Design review of a nanobody against archaeal TusA

The target was the archaeal sulfurtransferase TusA. Its binding site combined loop residues with a helical surface bearing both hydrophobic and charged side chains.

Target sequence: MHKIDARGKVCPLPLFYTKKQIDGLKTGEEFEVLTDDVTARNAIPQWIKEHGHEIVRIEESGIDLKVTIRKH

Starting nanobody (VHH): QWQLVESGGGLVQAGGSLRLSCTASGFTVSDYNNGWYRQTAGNEREWVAFIDTDGDTLYADSVKGRFTISRDNAKNTVYLQMNSLKPEDTAVYYCATFVRRGGRYHLYWGQGTPVTVSS

Folding the sequences together gives this model.
């Protein structure tokens, strides 16, 4: 499974790398993105839903957010 | 010494267009990721548009389809073409360059150029 560590990246980098990863995947493939950016905590899930992809799971640990995403 | 200078802001009627320019000196703008941000009074700066070193772009949903970020490497300049402007686009617009230091990105800011969209 593909994994993106976007911790330490400023807006919009965590979202941008999420978009780039999705652009390179086939339908049904999954990946994880890890971010510690406050803005990305809302922006990534919102963007994924608005673009027709699936949030498989969200895991929180302190300021870290790990979002598991499935391309549709 | 690095410098970013925005220009092209002003007063425009709703539905109109403006092109903002951000000219860099002291570095080559195409070696870095760049973005446009905007700020209204009493609020934090809001991200608007982003372009990476390969020319790939991303836009905030509020401007998608209306704004276009681009780069002219010969002029060392980043642009924001703003079409179909709305009063809610009124803000001070800042360009920024993404600088990596110590494993983190920081933003290097221009001074800003004000845009007012009248109804």
């Amino acid at each position: 499974m593909h994994k993106i560590d976007a911790r330490g990246k400023v807006c919009p980098l965590p979202l941008f790398y999420t978009k780039k990863q999705i652009d390179g995947l086939k339908t049904g493939e999954e990946f994880e993105v890890l971010t510690d950016d406050v803005t990305a905590r809302n922006a990534i899930p919102q963007w994924i839903k608005e673009h027709g992809h699936e949030i498989v799971r969200i895991e929180e640990s302190g300021i870290d957010l790990k979002v598991t995403i499935r391309k549709h | 010494q690095w410098q970013l200078v925005e220009s092209g802001g002003g007063l425009v009627q709703a539905g109109g267009s403006l092109r903002l320019s951000c000219t860099a000196s002291g570095f080559t703008v195409s070696d870095y990721n760049n973005g446009w941000y905007r700020q209204t009074a009493g609020n934090e700066r809001e991200w608007v548009a982003f372009i990476d070193t390969d020319g790939d772009t991303l836009y905030a949903d509020s401007v998608k389809g209306r704004f276009t970020i681009s780069r002219d490497n010969a002029k060392n300049t980043v642009y924001l073409q703003m079409n179909s402007l709305k009063p809610e686009d009124t803000a001070v617009y800042y360009c920024a360059t993404f600088v990596r230091r110590g494993g983190r990105y920081h933003l290097y800011w221009g001074q800003g150029t004000p845009v007012t969209v009248s109804s």

Residues are numbered sequentially along each chain, not by an antibody scheme. All structures were predicted, and each outcome came from comparing computed interfaces, not from measurement.

At the start, the binder's CDR2 lay over target P12, L13, L15, F16, K19 and K20, while CDR3 met V10, P12 and L13. In the binder's framework, Y37 hydrogen-bonded to the backbone of target C11, and W47 rested against C11 and P12. Every substitution was made in the binder, on the best design so far, called the template.

Trial 1. With T57Q/L58Q in CDR2, the modelled interface deteriorated. L58 had nestled against target L15, F16 and K19, while T57 only grazed F16 and K19. The variant could not be placed reliably. Losing the hydrophobic leucine was a plausible cause, but neither substitution was tested alone.

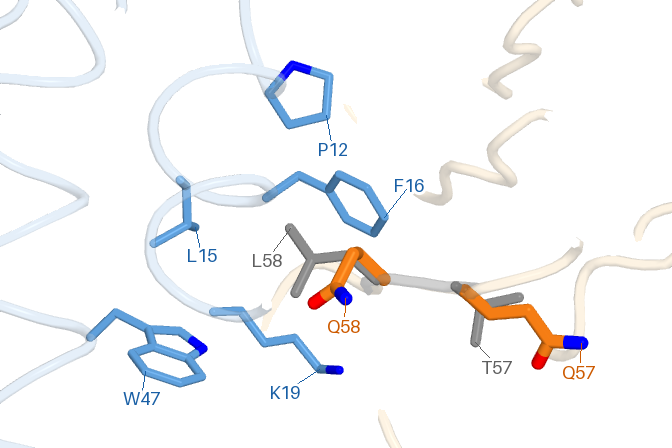
T57Q/L58Q overlaid on the template's pose near target L15, F16 and K19, with old side chains gray, new ones orange and target residues blue. Here and below, any dashes link polar atoms that lie close in one sampled model; the description keeps to bonds found in a majority of the models.

Trial 2. L107T in CDR3 made the modelled interface deteriorate. The leucine had only brushed target V10, and the threonine variant had no dependable pose. So marginal a contact did not readily explain the loss.

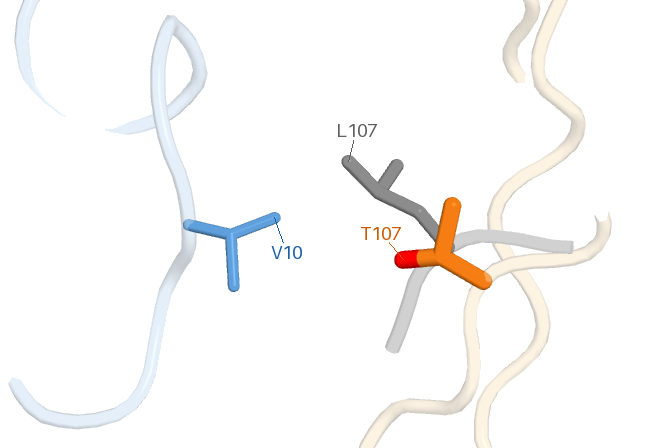
L107T overlaid on the template's pose beside target V10.

Trial 3. After F98V in CDR3, the modelled interface deteriorated. The phenylalanine had covered target V10, P12 and L13. Valine may have been too short to fill that space, although the variant's placement was uncertain.

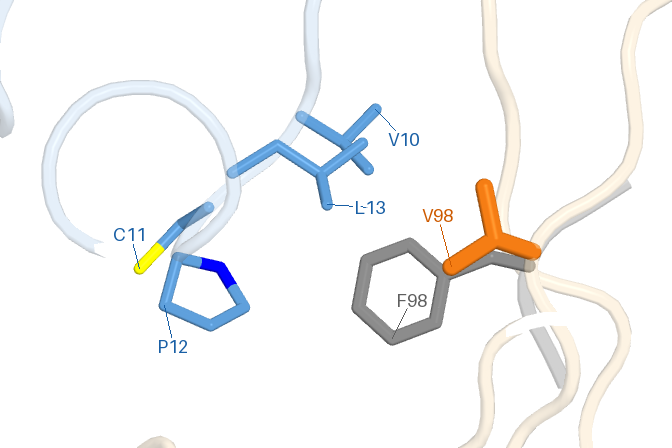
F98V with target V10, C11, P12 and L13.

Trial 4. Y105R in CDR3 left the modelled interface about the same. The tyrosine had leaned on target L13, whereas arginine only skimmed Y17. Elsewhere, binder D54 and D56 gained salt bridges to target K20 and K19 respectively, but D56 also approached the like-charged target D23. These changes may have cancelled out, and the template was kept.

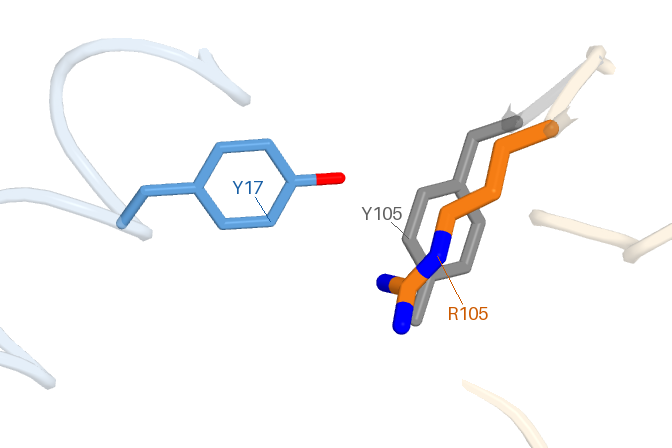
Y105R near target Y17, with the old binder overlaid on the new pose.

Trial 5. With D54Q in CDR2, the modelled interface held roughly steady. The aspartate had scarcely reached target K20, and glutamine found no lasting partner, suggesting a peripheral position. The starting design remained the template.

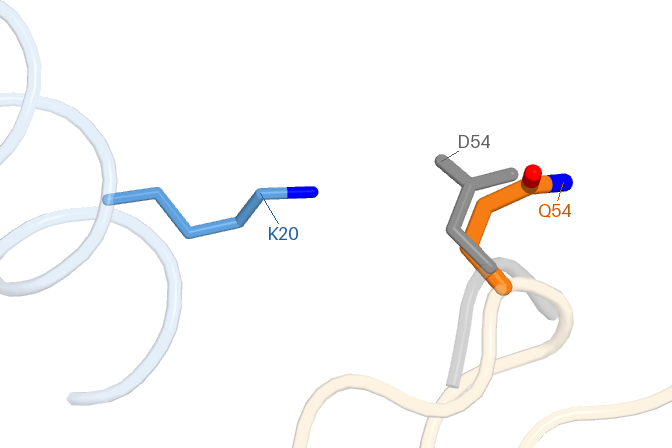
D54Q beside target K20.

Trial 6. F98H/Y105D in CDR3 improved the modelled interface. H98 kept the contact with target L13 but gave up V10 and P12. D105 left L13 to lie against target K9 and V10, and its backbone hydrogen-bonded to that of G8. An acid plausibly suited the neighbourhood of K9, although binder R100 now also sat near that lysine. This trial did not separate the substitutions, and both entered the template.

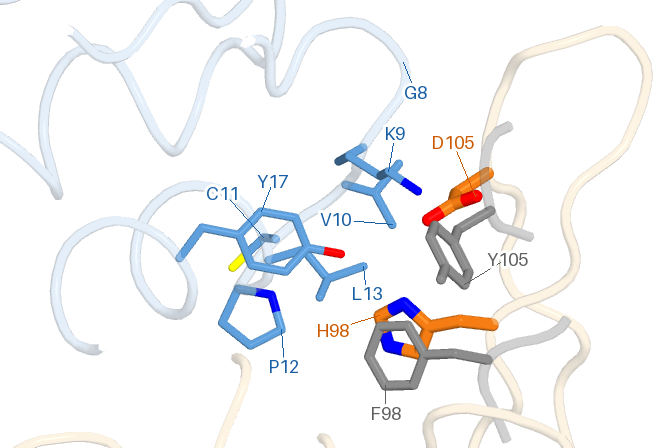
F98H/Y105D with the target stretch from G8 to L13.

Trial 7. When N33H was introduced in CDR1, the modelled interface improved. Asparagine had only grazed target L13, whereas histidine settled against it. The larger, flat ring probably covered the leucine more fully, and H33 was carried forward.

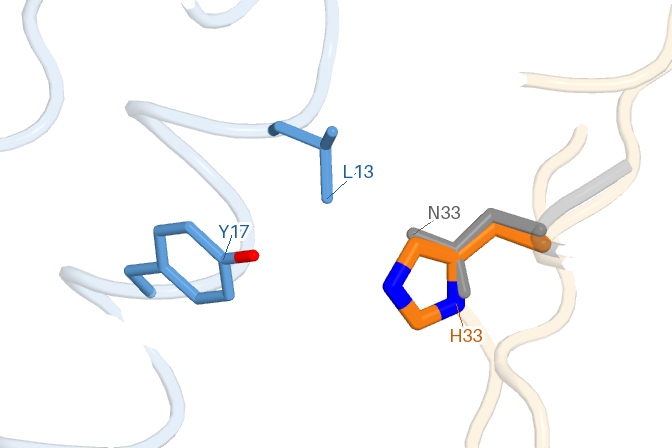
N33H near target L13 and Y17.

Trial 8. On the reversion D105Y in CDR3, the modelled interface deteriorated sharply. Tyrosine preserved the backbone hydrogen bond to target G8 and the contact with K9, but exchanged V10 for L13. The backbone bond alone was evidently not enough. In this template, aspartate's small size or negative charge seemed to matter.

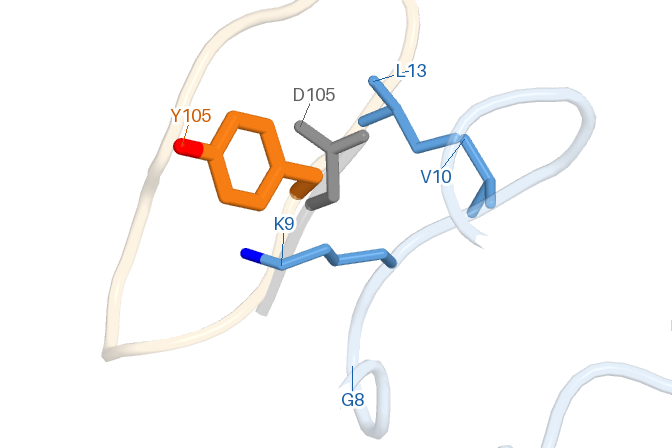
D105Y with target G8, K9, V10 and L13.

Trial 9. F50Y in CDR2 caused a large deterioration of the modelled interface. F50 had sat against target P12, L13 and F16, and the variant could not be positioned with confidence. The added hydroxyl may have been costly to bury among these nonpolar side chains.

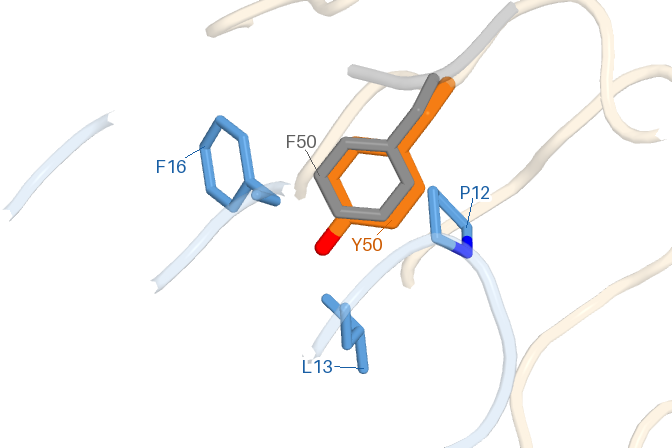
F50Y facing target P12, L13 and F16.

Trial 10. With H98Y/D105Q in CDR3, the modelled interface deteriorated. Y98 reached target V10 and P12 as well as L13. Q105 retained the G8 backbone bond and the K9 contact but traded V10 for L13. Meanwhile, binder H33 lost target L13, and binder L58 lost K19. Crowding around L13 or removal of the acid could have been responsible.

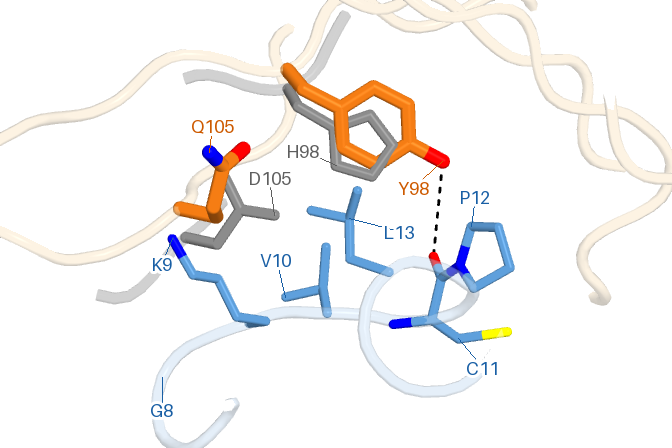
H98Y/D105Q along target residues G8 to L13.

Trial 11. L58W in CDR2 made the modelled interface deteriorate severely. Leucine had fitted against target L15, F16 and K19, and no reliable pose emerged with tryptophan. The indole was probably too bulky for this part of the helix.

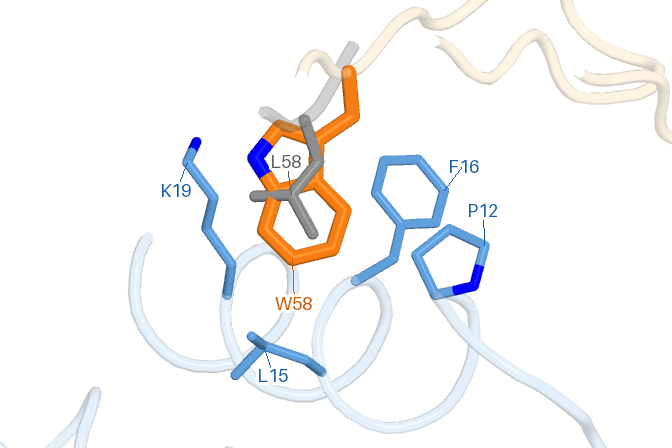
L58W with target P12, L15, F16 and K19.

Trial 12. Under F50N/D105W, spanning CDR2 and CDR3, the modelled interface deteriorated greatly. The pair removed both the ring facing target P12, L13 and F16 and the acid beside G8, K9 and V10. The new contacts could not be established, and either substitution might have done the damage.

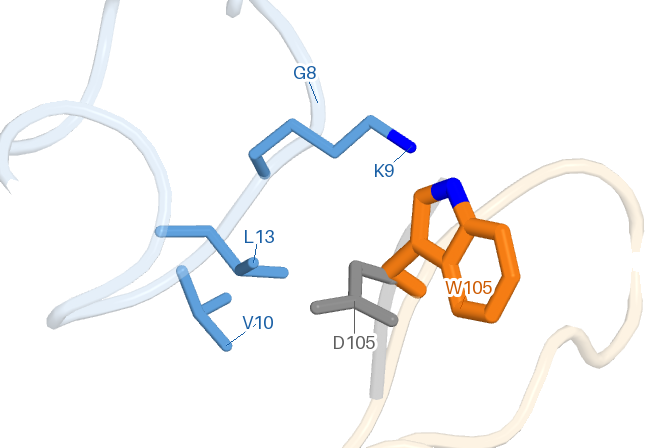
D105W overlaid on the template's pose near target G8, K9, V10 and L13.

Trial 13. F50L in CDR2 led the modelled interface to deteriorate. Leucine still met target P12, L13 and F16, and binder L58 gained a contact with P12. The loss was milder than with tyrosine, suggesting that a nonpolar replacement was better tolerated but did not match the phenyl ring's broad surface.

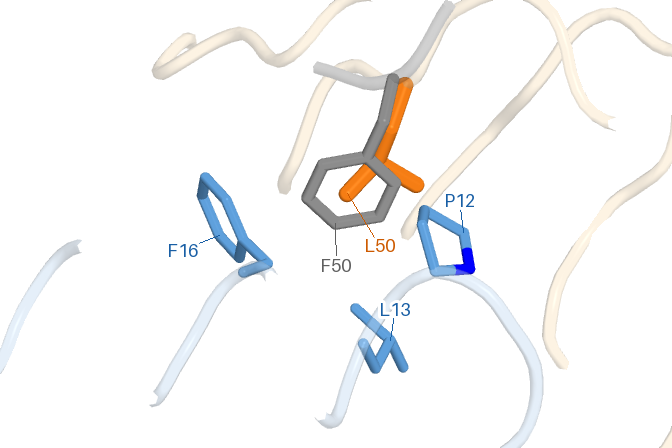
F50L facing target P12, L13 and F16.

Trial 14. With the charge reversal R100D in CDR3, the modelled interface improved. Arginine had stood close to the positive target K9, while aspartate made no persistent contact, so relief of repulsion was the likely benefit. Binder D105 also exchanged its packing against target V10 for a hydrogen bond to that residue's backbone, and binder R104 ceased to rest on G8. The variant became the template.

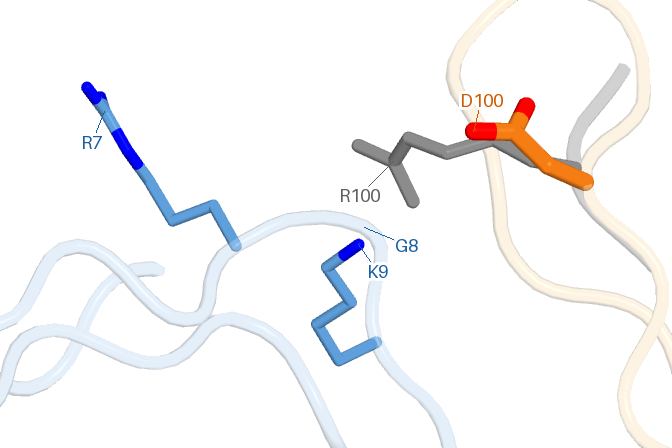
R100D near target R7, G8 and K9.

Trial 15. R104K in CDR3 left the modelled interface essentially unchanged. Arginine had formed a salt bridge with target D36, whereas lysine merely brushed G8. A salt bridge gained between binder D52 and target K20 may have compensated. The template kept R104.

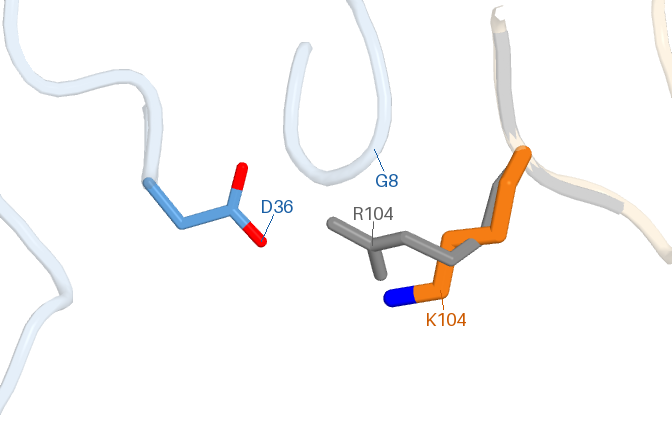
R104K with target G8 and D36.

Trial 16. After H33M/D52L, in CDR1 and CDR2, the modelled interface deteriorated markedly. M33 still met target L13, and L52 still met F16. However, binder W47, F50 and L58 lost their contacts with target C11, F16 and L15 respectively. CDR3 gained contacts with the target loop, including a salt bridge from D100 to K9, but these apparently did not offset the disturbed hydrophobic centre.

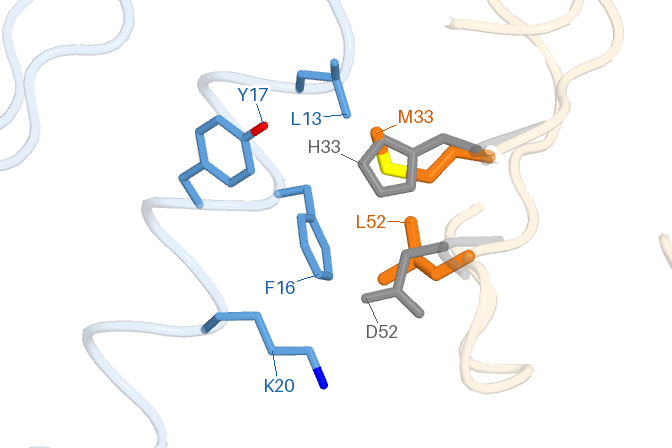
H33M/D52L with target L13, F16, Y17 and K20.

Trial 17. F50Y was tried on the current template, and the modelled interface deteriorated steeply. This time the pose was interpretable, with tyrosine touching target P12, L13 and F16 just as phenylalanine had. The contacts did not explain the loss, though it was consistent with a poorly accommodated hydroxyl.

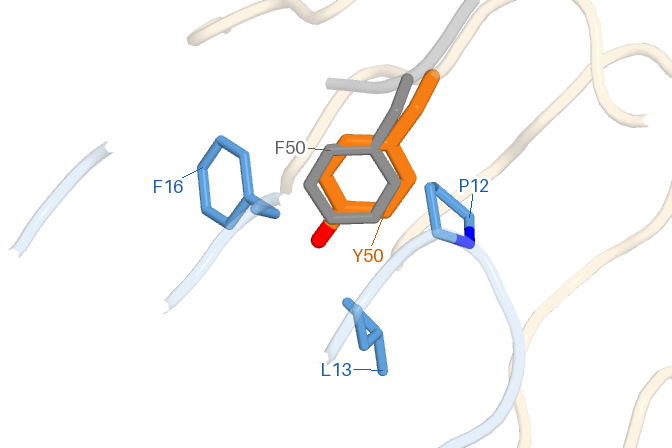
F50Y beside target P12, L13 and F16.

Trial 18. D52L alone in CDR2 produced a large deterioration of the modelled interface, without any change at position 33. Leucine kept the contact with target F16 and added K20. Binder D54 and D100 gained salt bridges to target K20 and K9 respectively, and binder R104 settled against G8. These gains left the result unexplained. An acid near K20 may have been useful, even though D52 formed no salt bridge in this template.

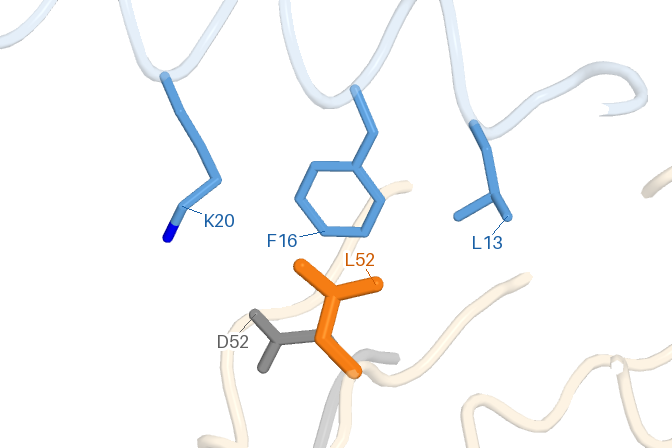
D52L with target L13, F16 and K20.

The best design was the template from trial 14, carrying N33H/F98H/R100D/Y105D. Its modelled interface was greatly improved over the start and was predicted with confidence.

Final sequence: QWQLVESGGGLVQAGGSLRLSCTASGFTVSDYHNGWYRQTAGNEREWVAFIDTDGDTLYADSVKGRFTISRDNAKNTVYLQMNSLKPEDTAVYYCATHVDRGGRDHLYWGQGTPVTVSS

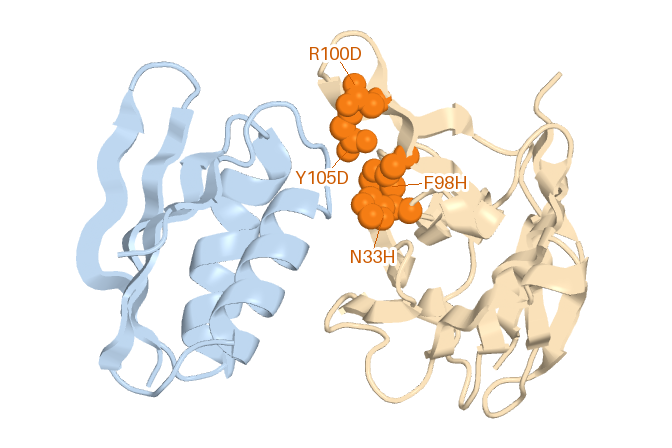
The final complex, with the target pale blue, the binder pale orange and the N33H/F98H/R100D/Y105D side chains as orange spheres.

The predictions favored closely fitted nonpolar side chains over the target's hydrophobic centre: binder F50 against P12, L13 and F16, and binder L58 against L15, F16 and K19. Framework Y37 and W47 stayed at target C11 and P12 but were never varied. Beside target L13, histidine was preferred to asparagine at binder position 33. H98 met the same leucine, although its own contribution was never isolated.

Near the target's lysines, the predictions favored aspartates on the binder: D105 along the G8 to V10 loop, D100 in place of a positive charge near K9, and D52 beside F16, with the untested D56 bridging to K20. They disfavored tyrosine or leucine at binder position 50, leucine at 52, tryptophan at 58, valine at 98, threonine at 107 and a return to tyrosine at 105. Positions 54 and 104 tolerated the substitutions tried. Overall, predicted binding appeared to depend more on side-chain fit and compatible charge than on added contacts.